# Exploring a minibinder for an Ltp-like HTH domain protein

The target is a putative host cell surface-exposed lipoprotein Ltp-like HTH region domain-containing protein from Actinomycetes.

Target sequence, possibly a single domain: MEEPPAPPVAEAPPAPEAPPAASLSQQNAIGSAESYLDFSAFSRTGLIGQLEFEGFSTEDATFAVDSIAPDWNAQAAEKAQSYLDFSTFSRQGLIDQLVFEGFSVAEAEHGATAVGY

Starting minibinder: EEEEEEETEEEQAIFIFIFRKSIIHRRKFKKVYDKVEEGIEDEEELENIAIEIIKELAQKEFPDYPIDDEKFWKKVAKKLIKFFRKKKKKK

Predicted complex (target, then binder):
């Protein structure tokens, strides 16, 4: 049986599915978060803060970021590489900069190690 | 060529500041980003556009840094444009 989430029929699938279709504000928050992640790496708190800067509520921003569920260690590694492309750092300086970006110490250490520090 | 570049602590602070601003306030850099996506080959024009935005932002945060150090601002702009070009390839 095809899923008749057909336009003419308002039906709700019975399965314990993921949250219902995101509200328009939640959909916009997800789209904005994805656009930022395509542009640069972020820590979890950094990306939430970026969405709040754009005018999204903390609730919608948090929903969007957690729905995407990026690999935060991979984000730290990508951000570390971006910083090294832009400037020079000691290992501790890079870790400190990543913590400033909102990464945990563990994530920052992962990022520094991943870029060869 | 960017290997073997040495920078002062103040220069590094400005690099970091501008890098972060280009992400946080990416709308201010839209003019630069759009031209990178268009494939503009006039490097001097692109750098000049970026420098204008960079100076405006940096002047407020680093008021004591010489605004007329054009070699430095050009260096910042080159790094930023290179960063935007890497993102163009992803999209």
């Amino acid at each position: 049986m095809e899923e008749p989430p057909a336009p003419p029929v308002a039906e709700a699938p019975p399965a314990p599915e993921a949250p219902p279709a995101a509200s328009l504000s939640q959909q916009n928050a997800i789209g904005s978060a994805e656009s930022y992640l395509d542009f640069s790496a972020f820590s979890r708190t950094g990306l939430i803060g970026q969405l709040e800067f754009e005018g999204f509520s903390t609730e919608d921003a948090t929903f969007a970021v957690d729905s995407i569920a990026p690999d935060w260690n991979a984000q730290a590694a990508e951000k570390a590489q971006s910083y090294l492309d832009f400037s020079t750092f000691s290992r501790q300086g890079l870790i400190d900069q990543l913590v400033f970006e909102g990464f945990s110490v563990a994530e920052a250490e992962h990022g520094a190690t991943a870029v060869g520090y | 060529e960017e290997e073997e570049e040495e920078e002062t602590e103040e220069e590094q602070a400005i690099f970091i500041f501008i890098f972060r601003k280009s992400i946080i306030h990416r709308r201010k850099f839209k003019k630069v980003y759009d031209k990178v996506e268009e494939g503009i080959e006039d490097e001097e024009e692109l750098e000049n556009i970026a420098i204008e935005i960079i100076k405006e932002l940096a002047q407020k945060e680093f008021p004591d840094y010489p605004i007329d150090d054009e070699k430095f601002w050009k260096k910042v702009a080159k790094k930023l444009i290179k960063f935007f070009r890497k993102k163009k390839k992803k999209k």

All structures and binding effects here are computed, and none has been measured.

## Step 1

Does the p.Arg26Ser variant hold onto the target as well as the starting design?

Prediction: No, it holds on far less well. Binder Arg26, in helix 2, hydrogen-bonds to target Ser35 and rests against Tyr36 and Phe39. The variant cannot be placed reliably, perhaps because serine is too short to reach them.

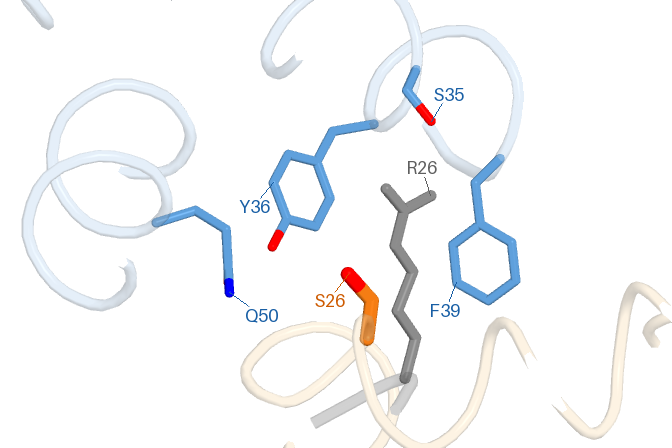
Binder p.Arg26Ser beside target Ser35, Tyr36 and Phe39, with the old side chain gray, the new orange and target residues blue. Dashes in these pictures mark polar contacts in a single prediction; some don't hold up in repeat predictions, and the text doesn't count them.

## Step 2

How does binding shift, if at all, with p.Arg26Phe?

Prediction: It shifts sharply downward. Again no dependable complex emerges. Bulk alone seems insufficient, since phenylalanine lacks arginine's flexibility and cannot hydrogen-bond to target Ser35.

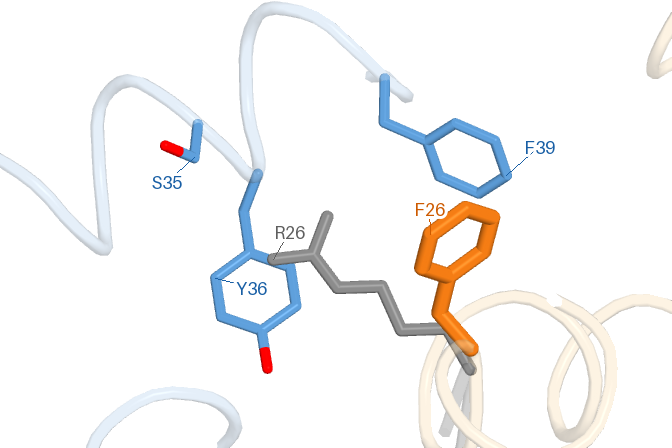
Binder p.Arg26Phe beside target Ser35, Tyr36 and Phe39.

## Step 3

Can p.Ile23Met be regarded as beneficial for engaging the target?

Prediction: No, it is highly detrimental. Binder Ile23, in helix 1, nestles against target Phe39, Ser40 and Phe42. Methionine is also hydrophobic, yet leaves the binding mode uncertain, suggesting that isoleucine's compact, branched shape matters.

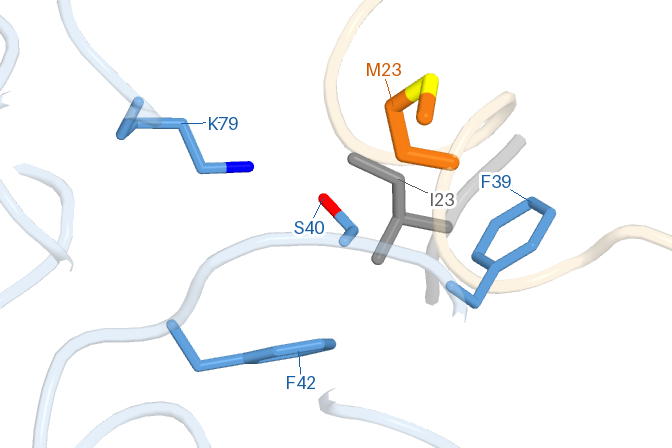
Binder p.Ile23Met beside target Phe39, Ser40 and Phe42.

## Step 4

True or false: combining p.Ile23Leu, p.Lys79Arg and p.Leu80Ile weakens binding.

Prediction: True, it becomes far weaker. Binder Lys79 and Leu80, in helix 4, originally lie against target Phe86. These conservative substitutions yield no reliable complex. A shape requirement at position 23 would fit, but none is isolated.

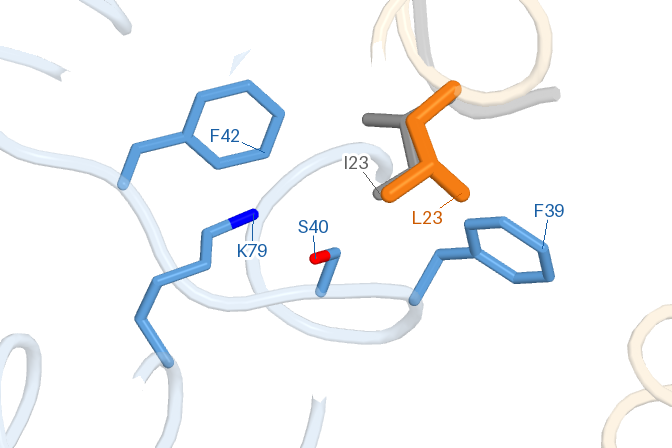
Binder p.Ile23Leu beside target Phe39, Ser40 and Phe42.

## Step 5

Does the p.Ile24Lys variant hold on as well as before?

Prediction: Yes, and even better. At the end of binder helix 1, lysine keeps the backbone hydrogen bond to target Gln50 and the contact with Phe53, but loses packing against Gln50. The contacts do not explain the gain. This variant becomes the parent for subsequent substitutions.

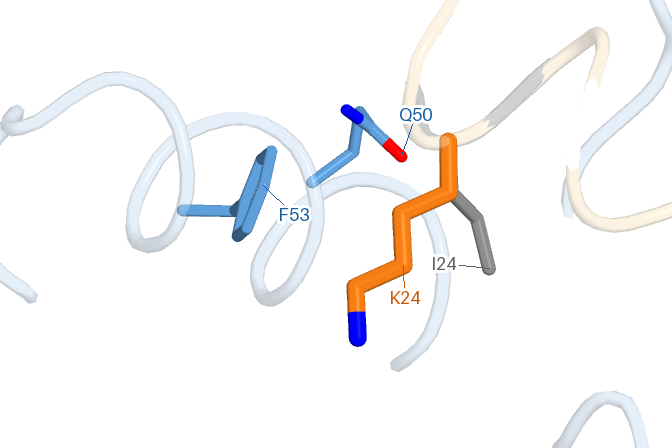
Binder p.Ile24Lys beside target Gln50 and Phe53.

## Step 6

How does binding shift with p.Glu7Asp, p.Phe19Leu and p.Lys79His?

Prediction: It falls steeply. Binder Phe19, in helix 1, covers target Lys79, Ser82, Tyr83 and Phe86, whereas leucine only grazes Ser82 and Tyr83. Binder Asp7 retains a hydrogen bond to target Ser87, and binder His79 adds one to the target's Asp85 backbone. Losing the ring may be costly, though that is not tested alone.

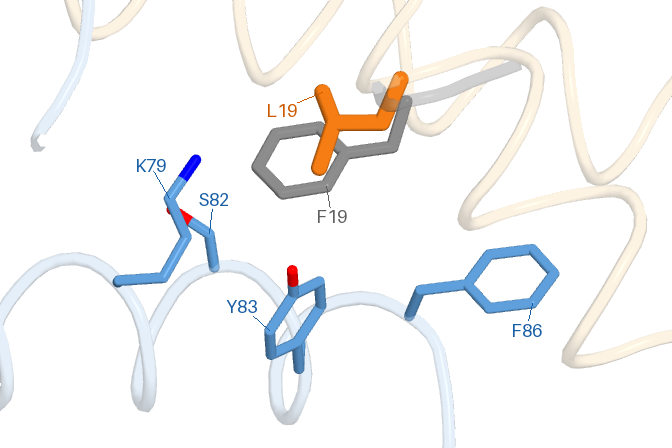
Binder p.Phe19Leu beside target Lys79, Ser82, Tyr83 and Phe86.

## Step 7

Are p.Gln12Lys, p.Phe19Leu and p.Arg20His together beneficial?

Prediction: No, they are highly detrimental. In binder helix 1, Lys12 loses glutamine's hydrogen bond to target Ser87, and Leu19 again covers less surface. Binder His20 trades arginine's salt bridge with target Glu101 and packing against Phe100 for hydrogen bonds to Tyr83 and Glu101. Any of these losses could contribute.

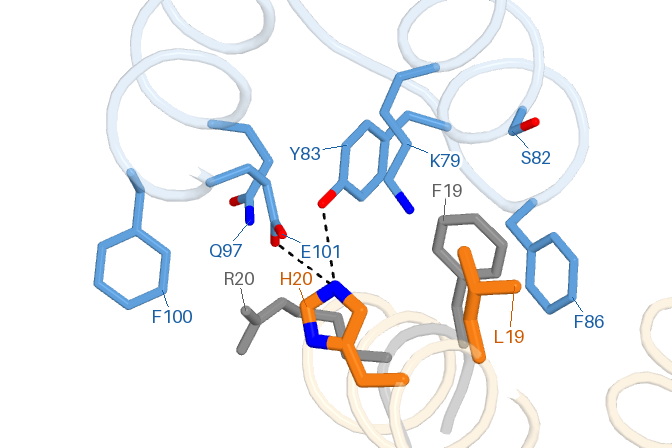
Binder p.Arg20His and p.Phe19Leu beside target Tyr83, Phe86, Phe100 and Glu101.

## Step 8

True or false: p.Arg20Glu weakens binding.

Prediction: True, it becomes weaker. Glutamate finds a salt bridge with target Lys79 and a hydrogen bond to Tyr83, but leaves Phe100 and sits near the like-charged Glu101. Replacing attraction with repulsion probably outweighs the gains.

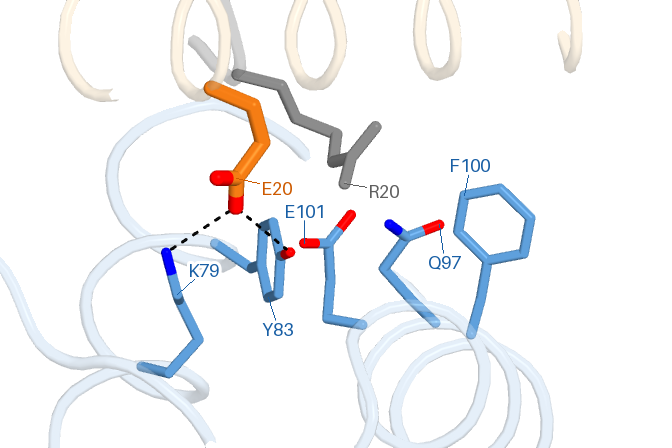
Binder p.Arg20Glu beside target Lys79, Tyr83, Phe100 and Glu101.

## Step 9

Does the p.Phe15Leu variant hold on as well as the parent?

Prediction: Yes, and better still. Binder Phe15, in helix 1, only brushes target Phe86 and Ser87 in the parent, and leucine just skims Phe86. The ring appears dispensable, though the contacts leave the improvement unexplained. The substitution is kept.

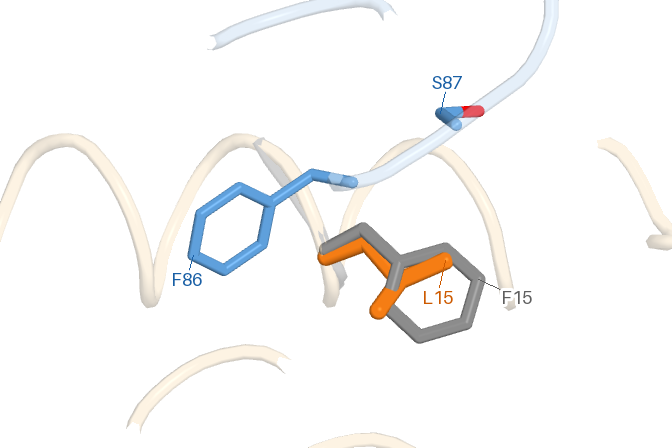
Binder p.Phe15Leu beside target Phe86 and Ser87.

## Step 10

How does binding shift with p.Phe19Tyr, p.Phe83Trp and p.Lys87Gln?

Prediction: It shifts upward. Binder Tyr19 preserves the ring's packing and adds a hydrogen bond to target Lys79. In binder helix 4, Trp83 extends beyond target Phe39 and Phe86 to Ser40, Ser82 and Asp85, hydrogen-bonding to Ser82. Binder Gln87 gives up a salt bridge with target Glu78 and most contact with Phe39. Aromatics with polar groups plausibly suit this mixed surface, but credit cannot be divided. All three enter the parent.

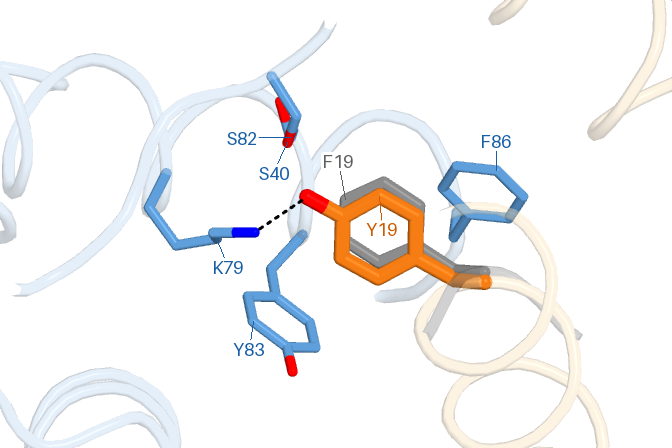
Binder p.Phe19Tyr beside target Lys79, Ser82, Tyr83 and Phe86.

## Step 11

Do p.Gln12Met, p.Tyr33His and p.Phe84Ile benefit engagement?

Prediction: No, they harm it greatly. Methionine lacks glutamine's hydrogen bonds to target Ser87 and the Thr88 backbone, and binder Glu7 also releases Ser87. Binder His33, in helix 2, still meets target Phe39, but Ile84, in helix 4, no longer does. Both polar and hydrophobic losses may matter.

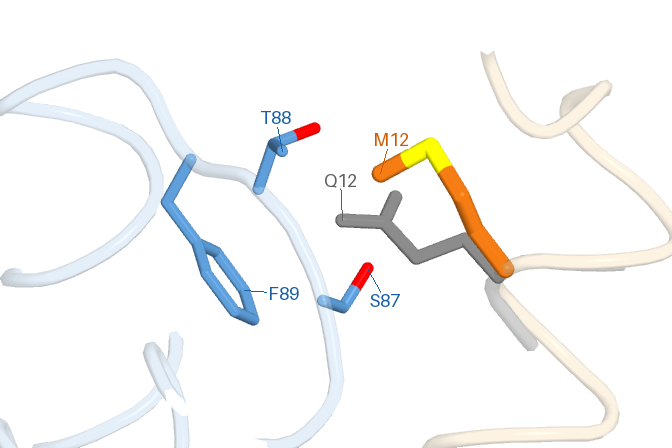
Binder p.Gln12Met beside target Ser87, Thr88 and Phe89.

## Step 12

True or false: combining p.Ile16Val, p.Lys30Ala and p.Lys91Arg weakens binding.

Prediction: False; binding barely shifts. In binder helix 1, the shorter Val16 keeps target Tyr83 but loses Phe89 and Gln97. Binder position 30 makes no lasting contact either way, while the terminal Arg91 reaches target Asp38. The parent stays.

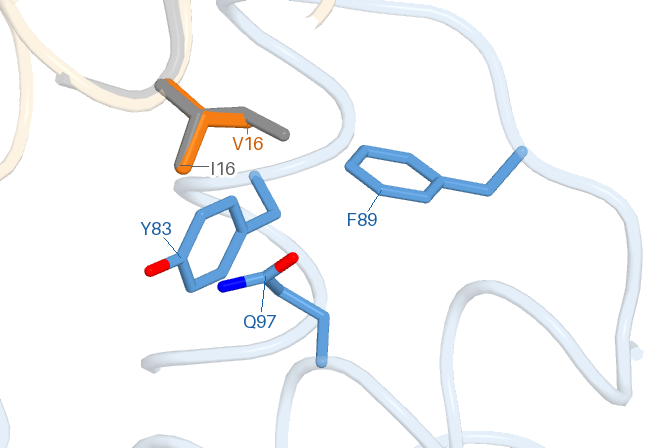
Binder p.Ile16Val beside target Tyr83, Phe89 and Gln97.

## Step 13

With p.Ile16Val alone, does the binder hold on as well as before?

Prediction: Yes, about as well. Valine again retains only target Tyr83, so isoleucine's reach to Phe89 and Gln97 seems to add little. The parent keeps Ile16.

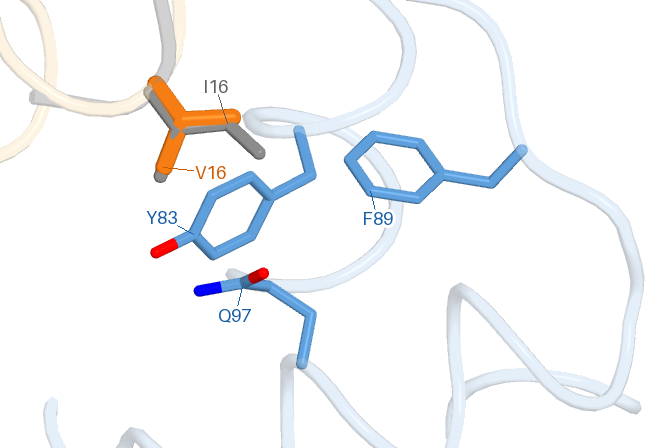
Binder p.Ile16Val beside target Tyr83, Phe89 and Gln97.

## Step 14

How does binding shift with p.Gln12Lys, p.His25Gln and p.Arg27Lys?

Prediction: It hardly shifts. Binder Lys12 hydrogen-bonds to target Thr88 but not Ser87. Binder Gln25, in a loop, maintains contact with target Phe53, while Lys27, in helix 2, loses arginine's salt bridge with target Glu54. The lost bonds appear nonessential in this combination. The parent is unchanged.

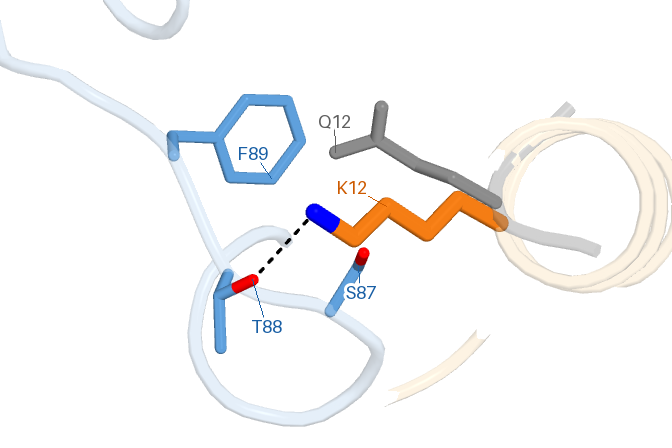
Binder p.Gln12Lys beside target Ser87, Thr88 and Phe89.

## Step 15

Is p.Arg20Glu beneficial in the current parent?

Prediction: No, it is detrimental here too. Glutamate again pairs with target Lys79 while crowding Glu101. Binder Lys24 forms a salt bridge with target Glu101 but leaves Phe53, apparently an inadequate replacement for arginine's contribution.

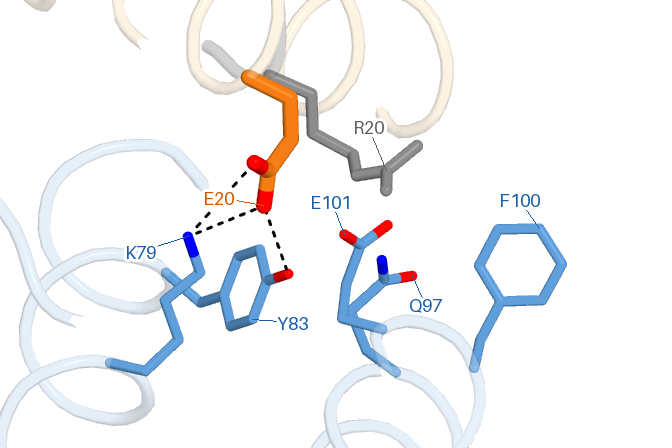
Binder p.Arg20Glu beside target Lys79, Tyr83, Phe100 and Glu101.

## Step 16

True or false: combining p.Ile16Asn, p.Lys24His and p.His25Val weakens binding.

Prediction: True, by a wide margin. No trustworthy arrangement emerges. Asparagine puts a polar group where isoleucine meets target Tyr83 and Phe89, while both other substitutions alter binder residues touching target Phe53. Either site could be responsible.

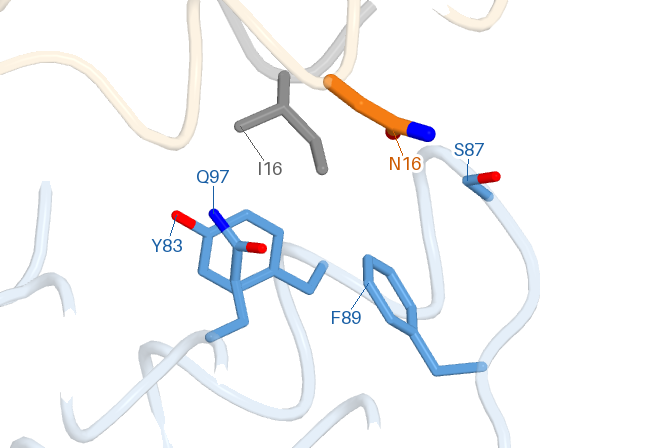
Binder p.Ile16Asn beside target Tyr83, Phe89 and Gln97.

## Step 17

Does the p.Leu80Pro variant hold on as well as the parent?

Prediction: No, far less well. Proline still touches target Phe86, but binder Trp83 loses contact with target Asp85, and binder Lys90 loses its salt bridge with target Glu78. Lacking a backbone amide hydrogen, proline probably distorts helix 4.

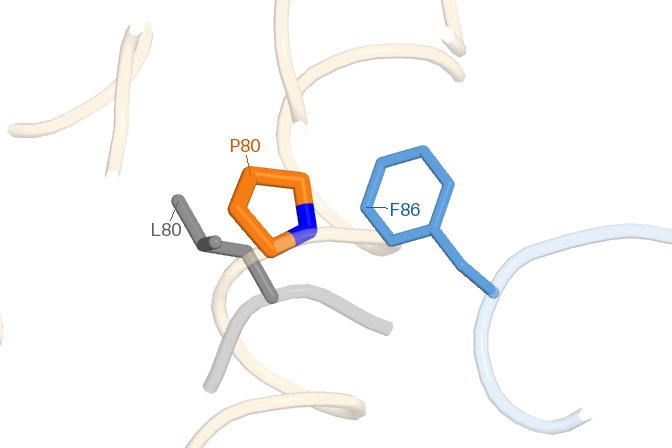
Binder p.Leu80Pro beside target Phe86.

## Step 18

How does binding shift with p.Leu15Arg, p.Ile16Val and p.Lys79Arg?

Prediction: It shifts downward. Binder Arg15 gains a hydrogen bond to the target's Phe86 backbone and touches Ser87, while binder Gln12 loses its bond to that serine. Binder Arg79 preserves lysine's contacts with target Phe86. Val16 is tolerated alone, so suspicion falls on the arginines or the combination, though the contacts offer no clear cause.

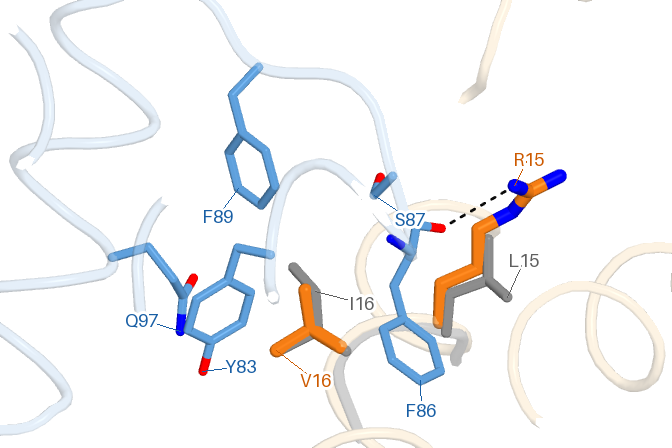
Binder p.Ile16Val and p.Leu15Arg beside target Tyr83, Phe86, Ser87 and Phe89.

## Step 19

Can p.Tyr19Glu, p.Arg20Asn and p.Gln87Phe be regarded as beneficial?

Prediction: No, they are highly detrimental. The binder cannot be positioned with confidence. It loses both the ring lying against target Tyr83 and Phe86 and the positive charge facing Glu101, either of which might matter. The effect of phenylalanine at the lightly engaged binder position 87 cannot be separated.

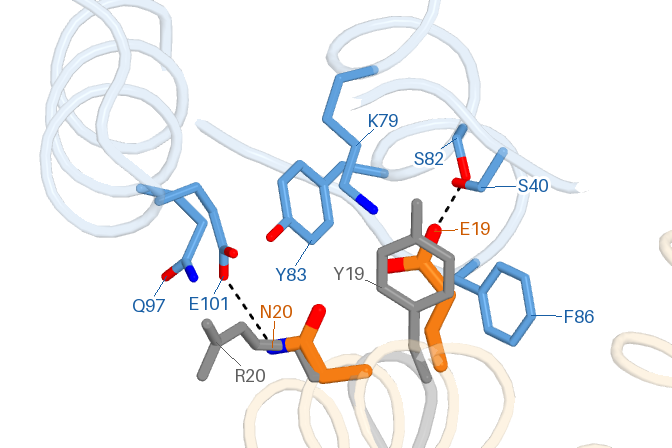
Binder p.Tyr19Glu and p.Arg20Asn beside target Lys79, Tyr83, Phe86 and Glu101.

## What this target wants from a binder

The best design comes from step 10 and carries p.Phe15Leu, p.Phe19Tyr, p.Ile24Lys, p.Phe83Trp and p.Lys87Gln. It is predicted to bind far better than the starting design, with a confidently modelled interface.

Final sequence: EEEEEEETEEEQAILIFIYRKSIKHRRKFKKVYDKVEEGIEDEEELENIAIEIIKELAQKEFPDYPIDDEKFWKKVAKKLIKWFRKQKKKK

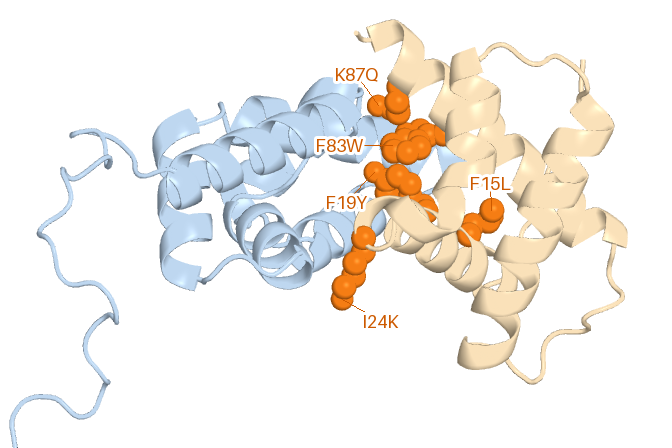
The final complex, with the target pale blue, the binder pale orange and side chains that differ from the start as orange spheres.

The predictions favor close packing around target Phe39 and Phe86, supported by well-placed polar groups. On the binder, that means branched Ile23 against target Phe39 and Phe42, long Arg26 reaching target Ser35, and positive Arg20 facing target Glu101. They also favor Lys24, Leu15 and, as a set with Gln87, the hydrogen-bonding aromatics Tyr19 and Trp83. Binder position 16 accepts isoleucine or valine, and positions 12, 25 and 27 tolerate the polar replacements tried together.

The predictions argue against serine or phenylalanine at binder position 26, methionine at 23, negative charge at 20 and proline at 80. Removing the rings at 19 or 84 also looks risky, although that evidence comes only from combined substitutions.